# Mutating a minibinder against an MD-2-related lipid-recognition protein

The target is an MD-2-related lipid-recognition domain-containing protein from Opisthorchiidae.

Target sequence: MHSVNLLSCSIIIYATSLTDAANFRDCGSTSATVRRVTTSPCNGSPCILLKGAPANIRIRFTTRQRTTIGEAVVFGTLAGERISLPWSHGNACGRVTPPCPIVPGEEYTYTYTGVVPTRYPAGVMTVRWELLDARMQPFLCVDFDVQLVDAPQ

Starting binder sequence: MTPDEIIAELLRRLDEAERRGLDPRMIRILRNAVENSQQLFRENPDVSDEEIEEYIDFMRRAIRALEQ

Computed backbone of the complex, before any changes:
Amino acid sequence: MHSVNLLSCSIIIYATSLTDAANFRDCGSTSATVRRVTTSPCNGSPCILLKGAPANIRIRFTTRQRTTIGEAVVFGTLAGERISLPWSHGNACGRVTPPCPIVPGEEYTYTYTGVVPTRYPAGVMTVRWELLDARMQPFLCVDFDVQLVDAPQ
Amino acid sequence: MTPDEIIAELLRRLDEAERRGLDPRMIRILRNAVENSQQLFRENPDVSDEEIEEYIDFMRRAIRALEQ
């Protein structure tokens, strides 16, 4: 009934939570509050992604205002070099649950599945994921790290 | 074979690679990728049969390279 030492639970949960929730940073969301970012597969901190394999991202968020979601824009930074990741496939409204419209106070999950590019070097990449509204403003912007690994050849 | 049957065979080969004492870190990474892809294909019906086959061929080559 009384709290177990939260620091002891936090150390074990902290190690596992760092692979999930503590991995993201806001990068200038104009109206969203990001609650959680998860990637799949994930087996470390940062999550290890195999080049050439599919990967998934989930972003849980709320907004302060009614939002007409547009497209996603995704960038990666590898060894200080910024690259554009062409993972926009039309309007992102079909990628949120519950479905559009996005109304203030409700929690939504944006989900994307794509293949990890093979042409980039292995290493730690900082991903910037932006969700744009209909006026092309990044109502949601998050940064998170992943580690890219080459498949055996 | 169905994609699920091919996935099961790839996982069996990774189990065998583990018993052979091959690179345990790479085996873990490949296993996670194979298991994750099975779930992702199921959840994303817009993925074409051709895309599924390309990924399966990619994983076959990666596992073959690990085994050598």

All structures and effects on binding described here come from computational prediction, not from laboratory measurement.

1. What does F58Q, in the binder's third helix, do to the starting design? The mutant is inferior by the score. Binder Phe58 lies against target Gly52 and Ala151, whereas glutamine gives up both for a hydrogen bond to the backbone of target Lys51. Binder Ile29 also reaches target Val149, but these gains apparently do not repay the lost ring packing. The starting sequence remains the working design.

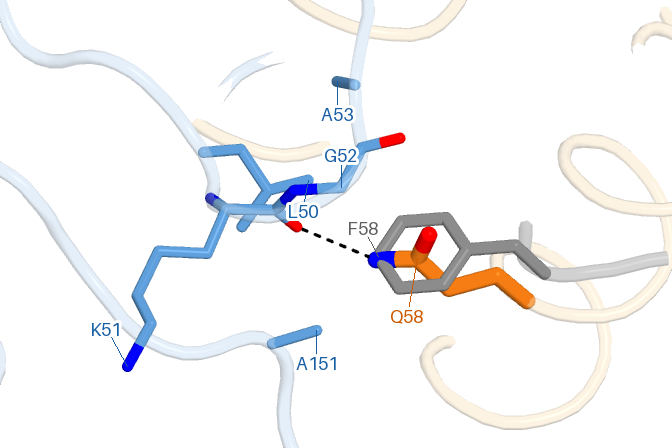
F58Q beside target Lys51, Gly52 and Ala151, with the old side chain gray, the new one orange and target residues blue. Here and below, any dashes link polar atoms that lie close in one sampled model; only those that persist from model to model count as bonds in the text.

2. How does N36S, in the second helix, fare? It is about level with the working design by the score. Binder Asn36 touches target Ser40 and Pro41, and the shorter serine keeps only Pro41, while binder Ile29 adds target Val149. The Ser40 contact therefore seems dispensable. The mutation is not kept.

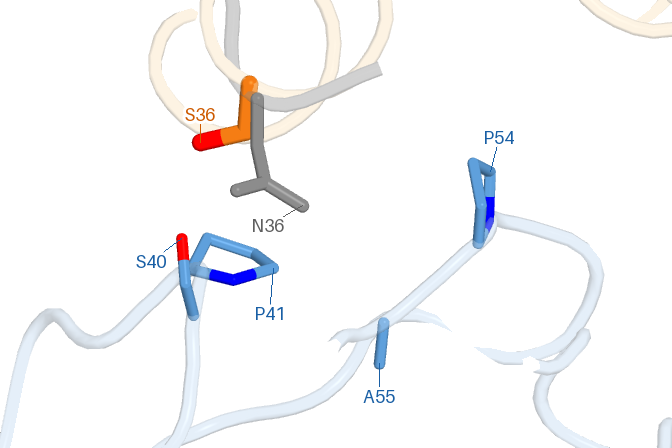
N36S with target Ser40, Pro41, Pro54 and Ala55.

3. What happens when A33M and L40I enter the second helix together? By the score, this mutant is inferior, and it is dropped. Methionine touches target Ala53 instead of Leu50, the partner of binder Ala33. Binder Leu40 spans target Pro54, Ala55, Asn56 and Thr113, but isoleucine, which branches nearer the backbone, retains only Asn56. Binder Leu30 also loses target Pro152. Thinner packing may explain the decline, though neither mutation is tested alone.

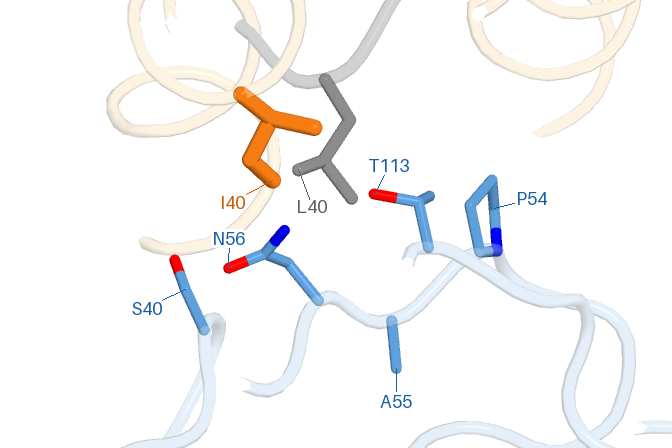
L40I among target Pro54, Ala55, Asn56 and Thr113.

4. What follows from pairing M26V in the second helix with F58L in the third? The result is far inferior by the score. In the working design, Met26 rests on target Pro152, and Phe58 on target Gly52 and Ala151. Both replacements stay hydrophobic but have less reach. The mutant cannot be placed reliably on the target, so there are no new contacts to show which mutation matters. Neither is retained.

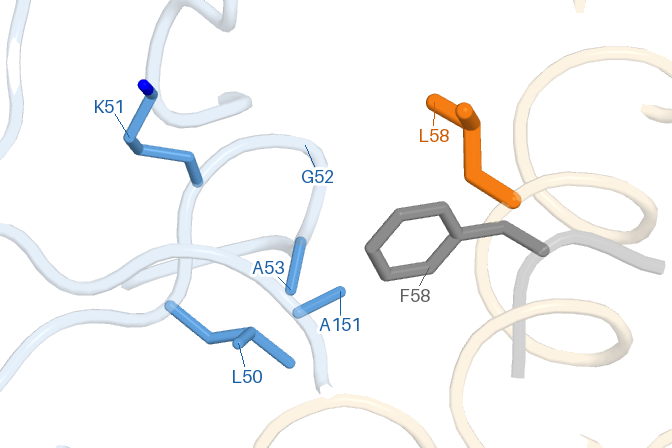
F58L near target Leu50, Gly52 and Ala151.

5. Where does N44Q, in the loop after the second helix, leave the design when combined with F58Q? The pair proves inferior by the score and is set aside. Binder Asn44 hydrogen-bonds to target Thr113, which Gln44 merely touches. Binder Gln58 again bonds to the backbone of target Lys51, this time keeping Gly52 but still losing Ala151. Since F58Q alone is already inferior, the effect of N44Q is unclear.

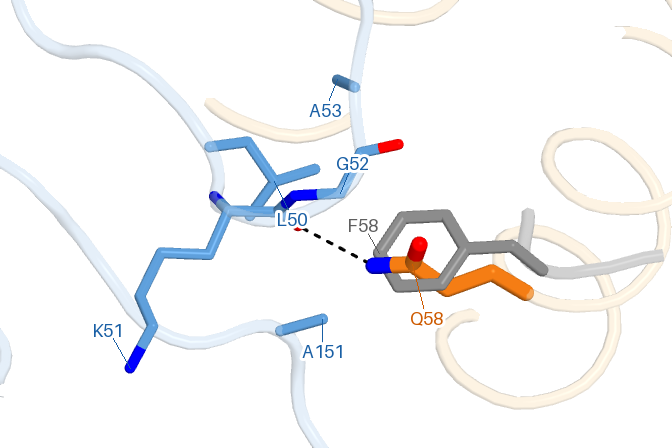
F58Q with target Lys51, Gly52, Ala53 and Ala151.

6. What is the effect of A33F, in the second helix? The mutant is far superior by the score and becomes the working design. Alanine reaches only target Leu50, while the phenyl ring meets Pro41, Leu50, Ala53 and Pro54, probably covering a nonpolar patch that a methyl group leaves open. The binder also repositions: its Asn36 hydrogen-bonds to the backbone of target Cys42, and its Asn44 to target Arg58, while its Leu40 leaves target Pro54 and Thr113. Methionine makes no such spread of contacts in mutant 3, suggesting that shape matters as well as size.

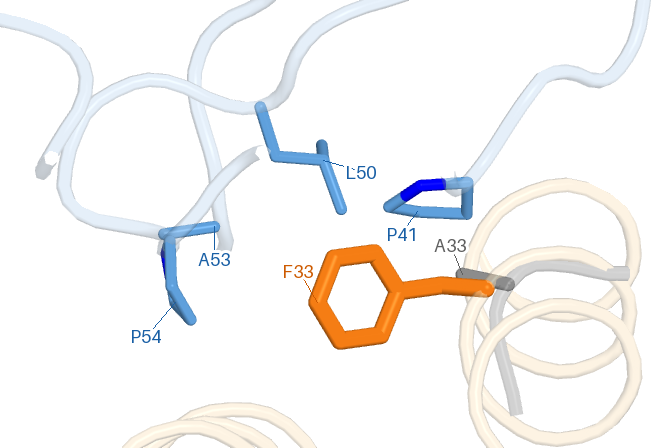
A33F against target Pro41, Leu50, Ala53 and Pro54, with the old binder laid onto the new pose.

7. With Phe33 in place, what does M26V do alone? It leaves the design far inferior by the score and is rejected. Binder Met26 normally lies against target Pro152, and with valine no dependable binding arrangement emerges. A short, branched side chain may fail to reach the proline, and valine also suits helices less well. This mutation could account for the result of mutant 4, although the background differs.

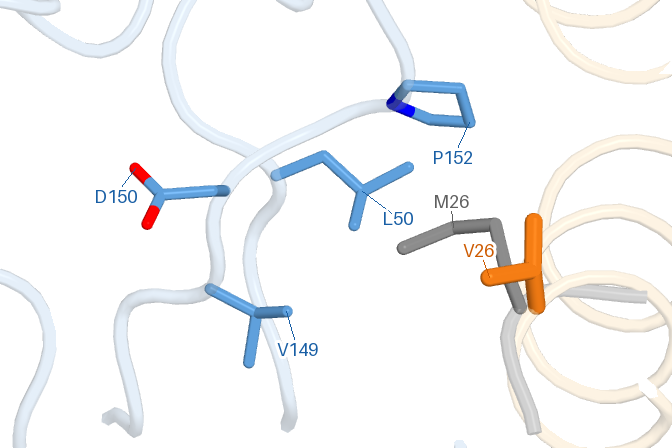
M26V near target Leu50, Val149 and Pro152.

8. How does the binder's loop respond to N44W? This mutant is far inferior by the score. Asparagine's hydrogen bond to target Arg58 gives way to an indole that touches target Pro54 and hydrogen-bonds to Thr113. The binder moves, however, so its Phe33 loses target Pro54 and its Asn36 loses target Pro41 and Cys42. The bulky ring seems to make its own contacts at the expense of more useful ones. Asn44 stays.

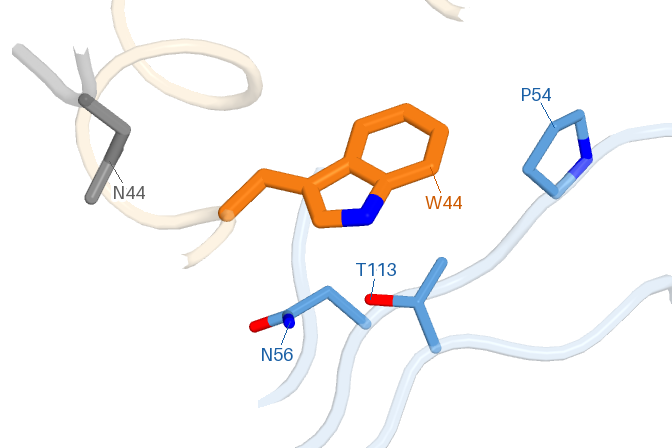
N44W with target Pro54, Asn56 and Thr113, the old binder superimposed on the new pose.

9. What comes of V47E, in the same loop? The score marks it as inferior, so valine is retained. Binder Val47 only grazes target Arg58, and glutamate finds no lasting partner despite that nearby positive charge. Binder Asp46 loses its salt bridge to Arg58, binder Asn44 its packing there, and binder Glu51 its hydrogen bond to target Thr113. Another acid may unsettle this already acidic stretch of the binder.

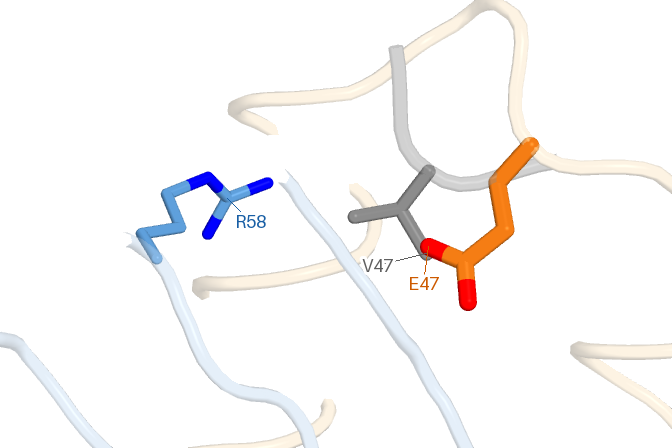
V47E beside target Arg58.

10. How do N36Q in the second helix and E54L in the third perform together? They are superior by the score, and both join the working design. Binder Gln36 preserves asparagine's contact with target Pro41 and its hydrogen bond to the Cys42 backbone. Binder Leu54 keeps glutamate's contact with target Pro54 and adds Val115, while binder Met26 gains target Leu50. Replacing a charge with a nonpolar side chain beside proline and valine is a plausible benefit, but the credit cannot be divided between the mutations.

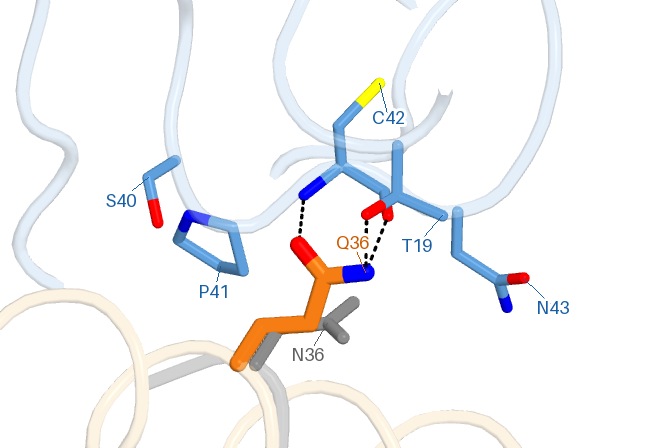
N36Q with target Ser40, Pro41, Cys42 and Asn43.

11. What if the second helix takes both F33Y and Q36E? The score is essentially unchanged, and neither is adopted. Tyrosine keeps the ring's packing with target Pro41, Leu50 and Ala53, and exchanges packing on Pro54 for a hydrogen bond to its backbone. Glutamate still touches target Pro41, but loses the Cys42 bond and sits near the like charge of target Asp20. A gain and a loss might cancel, or both effects might be small.

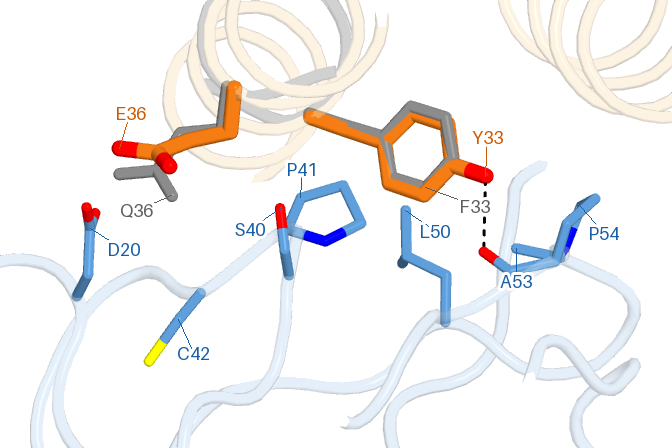
F33Y and Q36E among target Asp20, Pro41, Cys42, Leu50 and Pro54.

12. What results from L30K in the second helix with A65G in the third? The mutant comes out far inferior by the score and is discarded. Binder Leu30 and Ala65 both touch target Pro152, and Ala65 also meets target Gln153. The mutant's placement is too uncertain to assign contacts. Lysine brings charge to a nonpolar contact, and glycine removes a methyl group and tends to loosen helices, so either could be responsible.

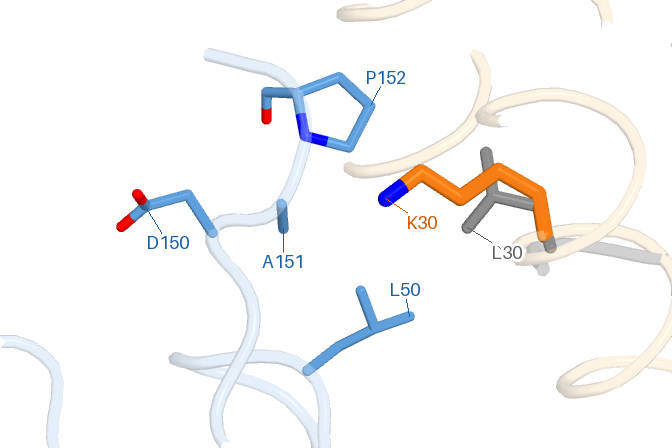
L30K near target Leu50, Ala151 and Pro152, with the mutant laid onto the earlier design's pose.

13. How does the third helix take Y55N with A62V? By the score, the pair is inferior to the working design, which stands. Binder Tyr55 touches target Pro54 and Thr113 and hydrogen-bonds to the Asn56 backbone, whereas asparagine keeps only Pro54. Binder Val62, like the alanine before it, just brushes the target around Pro152. Binder Phe33 also loses target Pro54, and binder Leu54 loses target Val115. The contacts point toward the missing tyrosine, though its effect is not isolated.

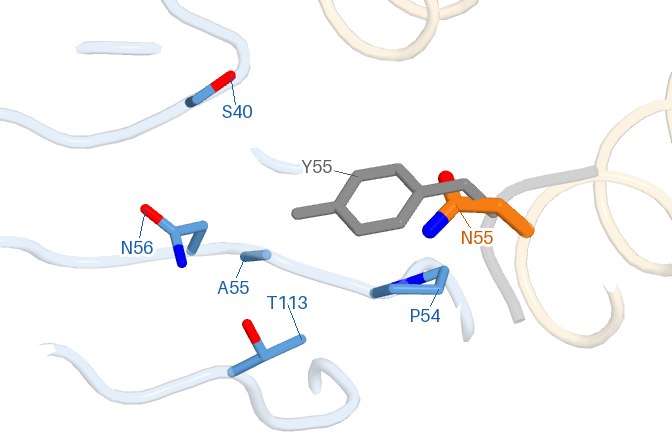
Y55N with target Pro54, Asn56 and Thr113.

14. What is the outcome of M26K in the second helix with A65I in the third? It is far inferior by the score, and neither mutation survives. Lysine keeps methionine's contact with target Pro152 but not Leu50. Isoleucine, although larger than alanine, loses target Pro152 and hardly reaches Gln153. The binder shifts, parting its Leu54 from target Val115 and its Tyr55 from target Thr113. Added charge, added bulk or both may disturb the fit around Pro152.

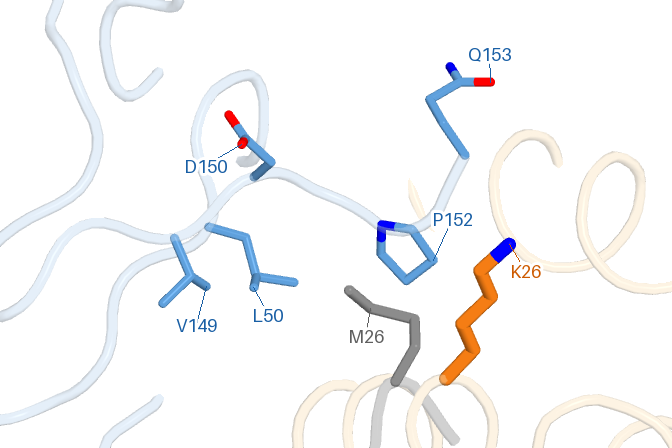
M26K beside target Leu50, Pro152 and Gln153.

15. What does the charge reversal R25E, in the second helix, do? The mutant roughly ties with the working design by the score. Binder Arg25 only skims target Gln147 and Val149, and glutamate makes no persistent contact. Charge seems to matter little at this peripheral position, and the mutation is not carried forward.

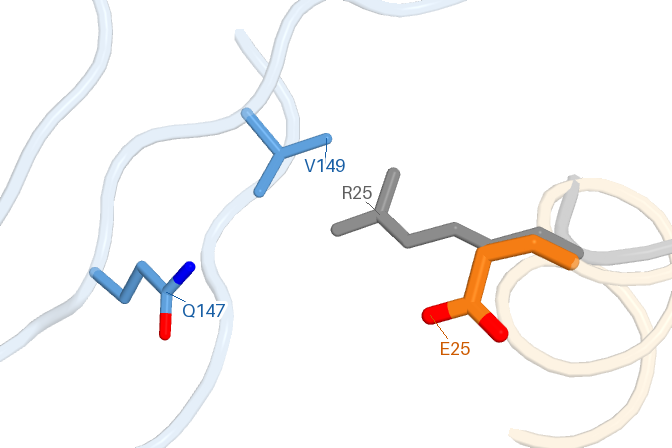
R25E near target Gln147 and Val149.

16. How does E43K in the second helix combine with F58S in the third? The mutant is comparable by the score, so the working design is unchanged. Neither glutamate nor lysine at binder position 43 engages the target steadily. Binder Phe58 by now covers target Leu50, Gly52, Ala53, Pro54 and Ala151, of which serine keeps Ala53 and Pro54. Binder Gln36 gains a backbone hydrogen bond with target Ser40, while binder Met26 loses target Leu50. The contacts do not explain why so much lost packing is tolerated. Perhaps binder Phe33, absent from the F58Q mutants, makes this ring less necessary, or E43K compensates.

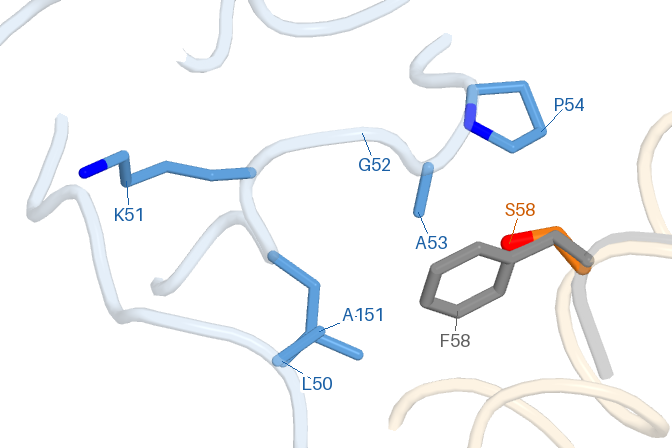
F58S with target Leu50, Gly52, Ala53, Pro54 and Ala151.

The best design overall is mutant 10, which carries A33F, N36Q and E54L. It is far superior to the start by the score, and its interface is predicted with confidence.

Final binder sequence: MTPDEIIAELLRRLDEAERRGLDPRMIRILRNFVEQSQQLFRENPDVSDEEIELYIDFMRRAIRALEQ

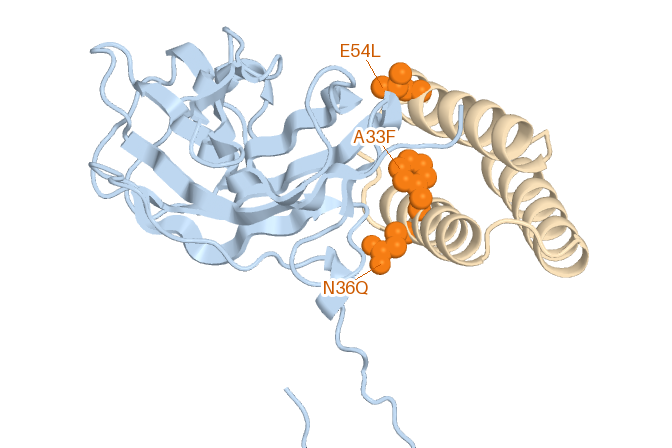
The whole final complex, with the target pale blue, the binder pale orange and the side chains that differ from the start as orange spheres.

What does this target want from a binder? The predictions chiefly favor an aromatic ring at binder position 33, over target Pro41, Leu50, Ala53 and Pro54. Phenylalanine gives the clearest gain, and tyrosine appears tolerable. Around target Pro152, they favor keeping the binder's long, flexible Met26, nonpolar Leu30 and small Ala65. Every mutant that alters this group is far inferior, though only Met26 is tested alone.

Elsewhere, the predictions favor binder Gln36 and Leu54 as a pair, the first bonding to the target Cys42 backbone and the second covering target Pro54 and Val115. They also support keeping the large aromatic Tyr55 against target Pro54, Asn56 and Thr113, and a binder loop that offers Asn44 and Asp46 to target Arg58. Binder positions 25 and 43 look permissive, while the need for Phe58 seems to depend on the other residues present.

For predicted binding, the changes to avoid are valine at binder position 26, tryptophan at 44, glutamate at 47 and, at least in the starting design, glutamine at 58. Lysine facing target Pro152 is suspect too. A new hydrogen bond is no assurance of improvement when it displaces existing packing.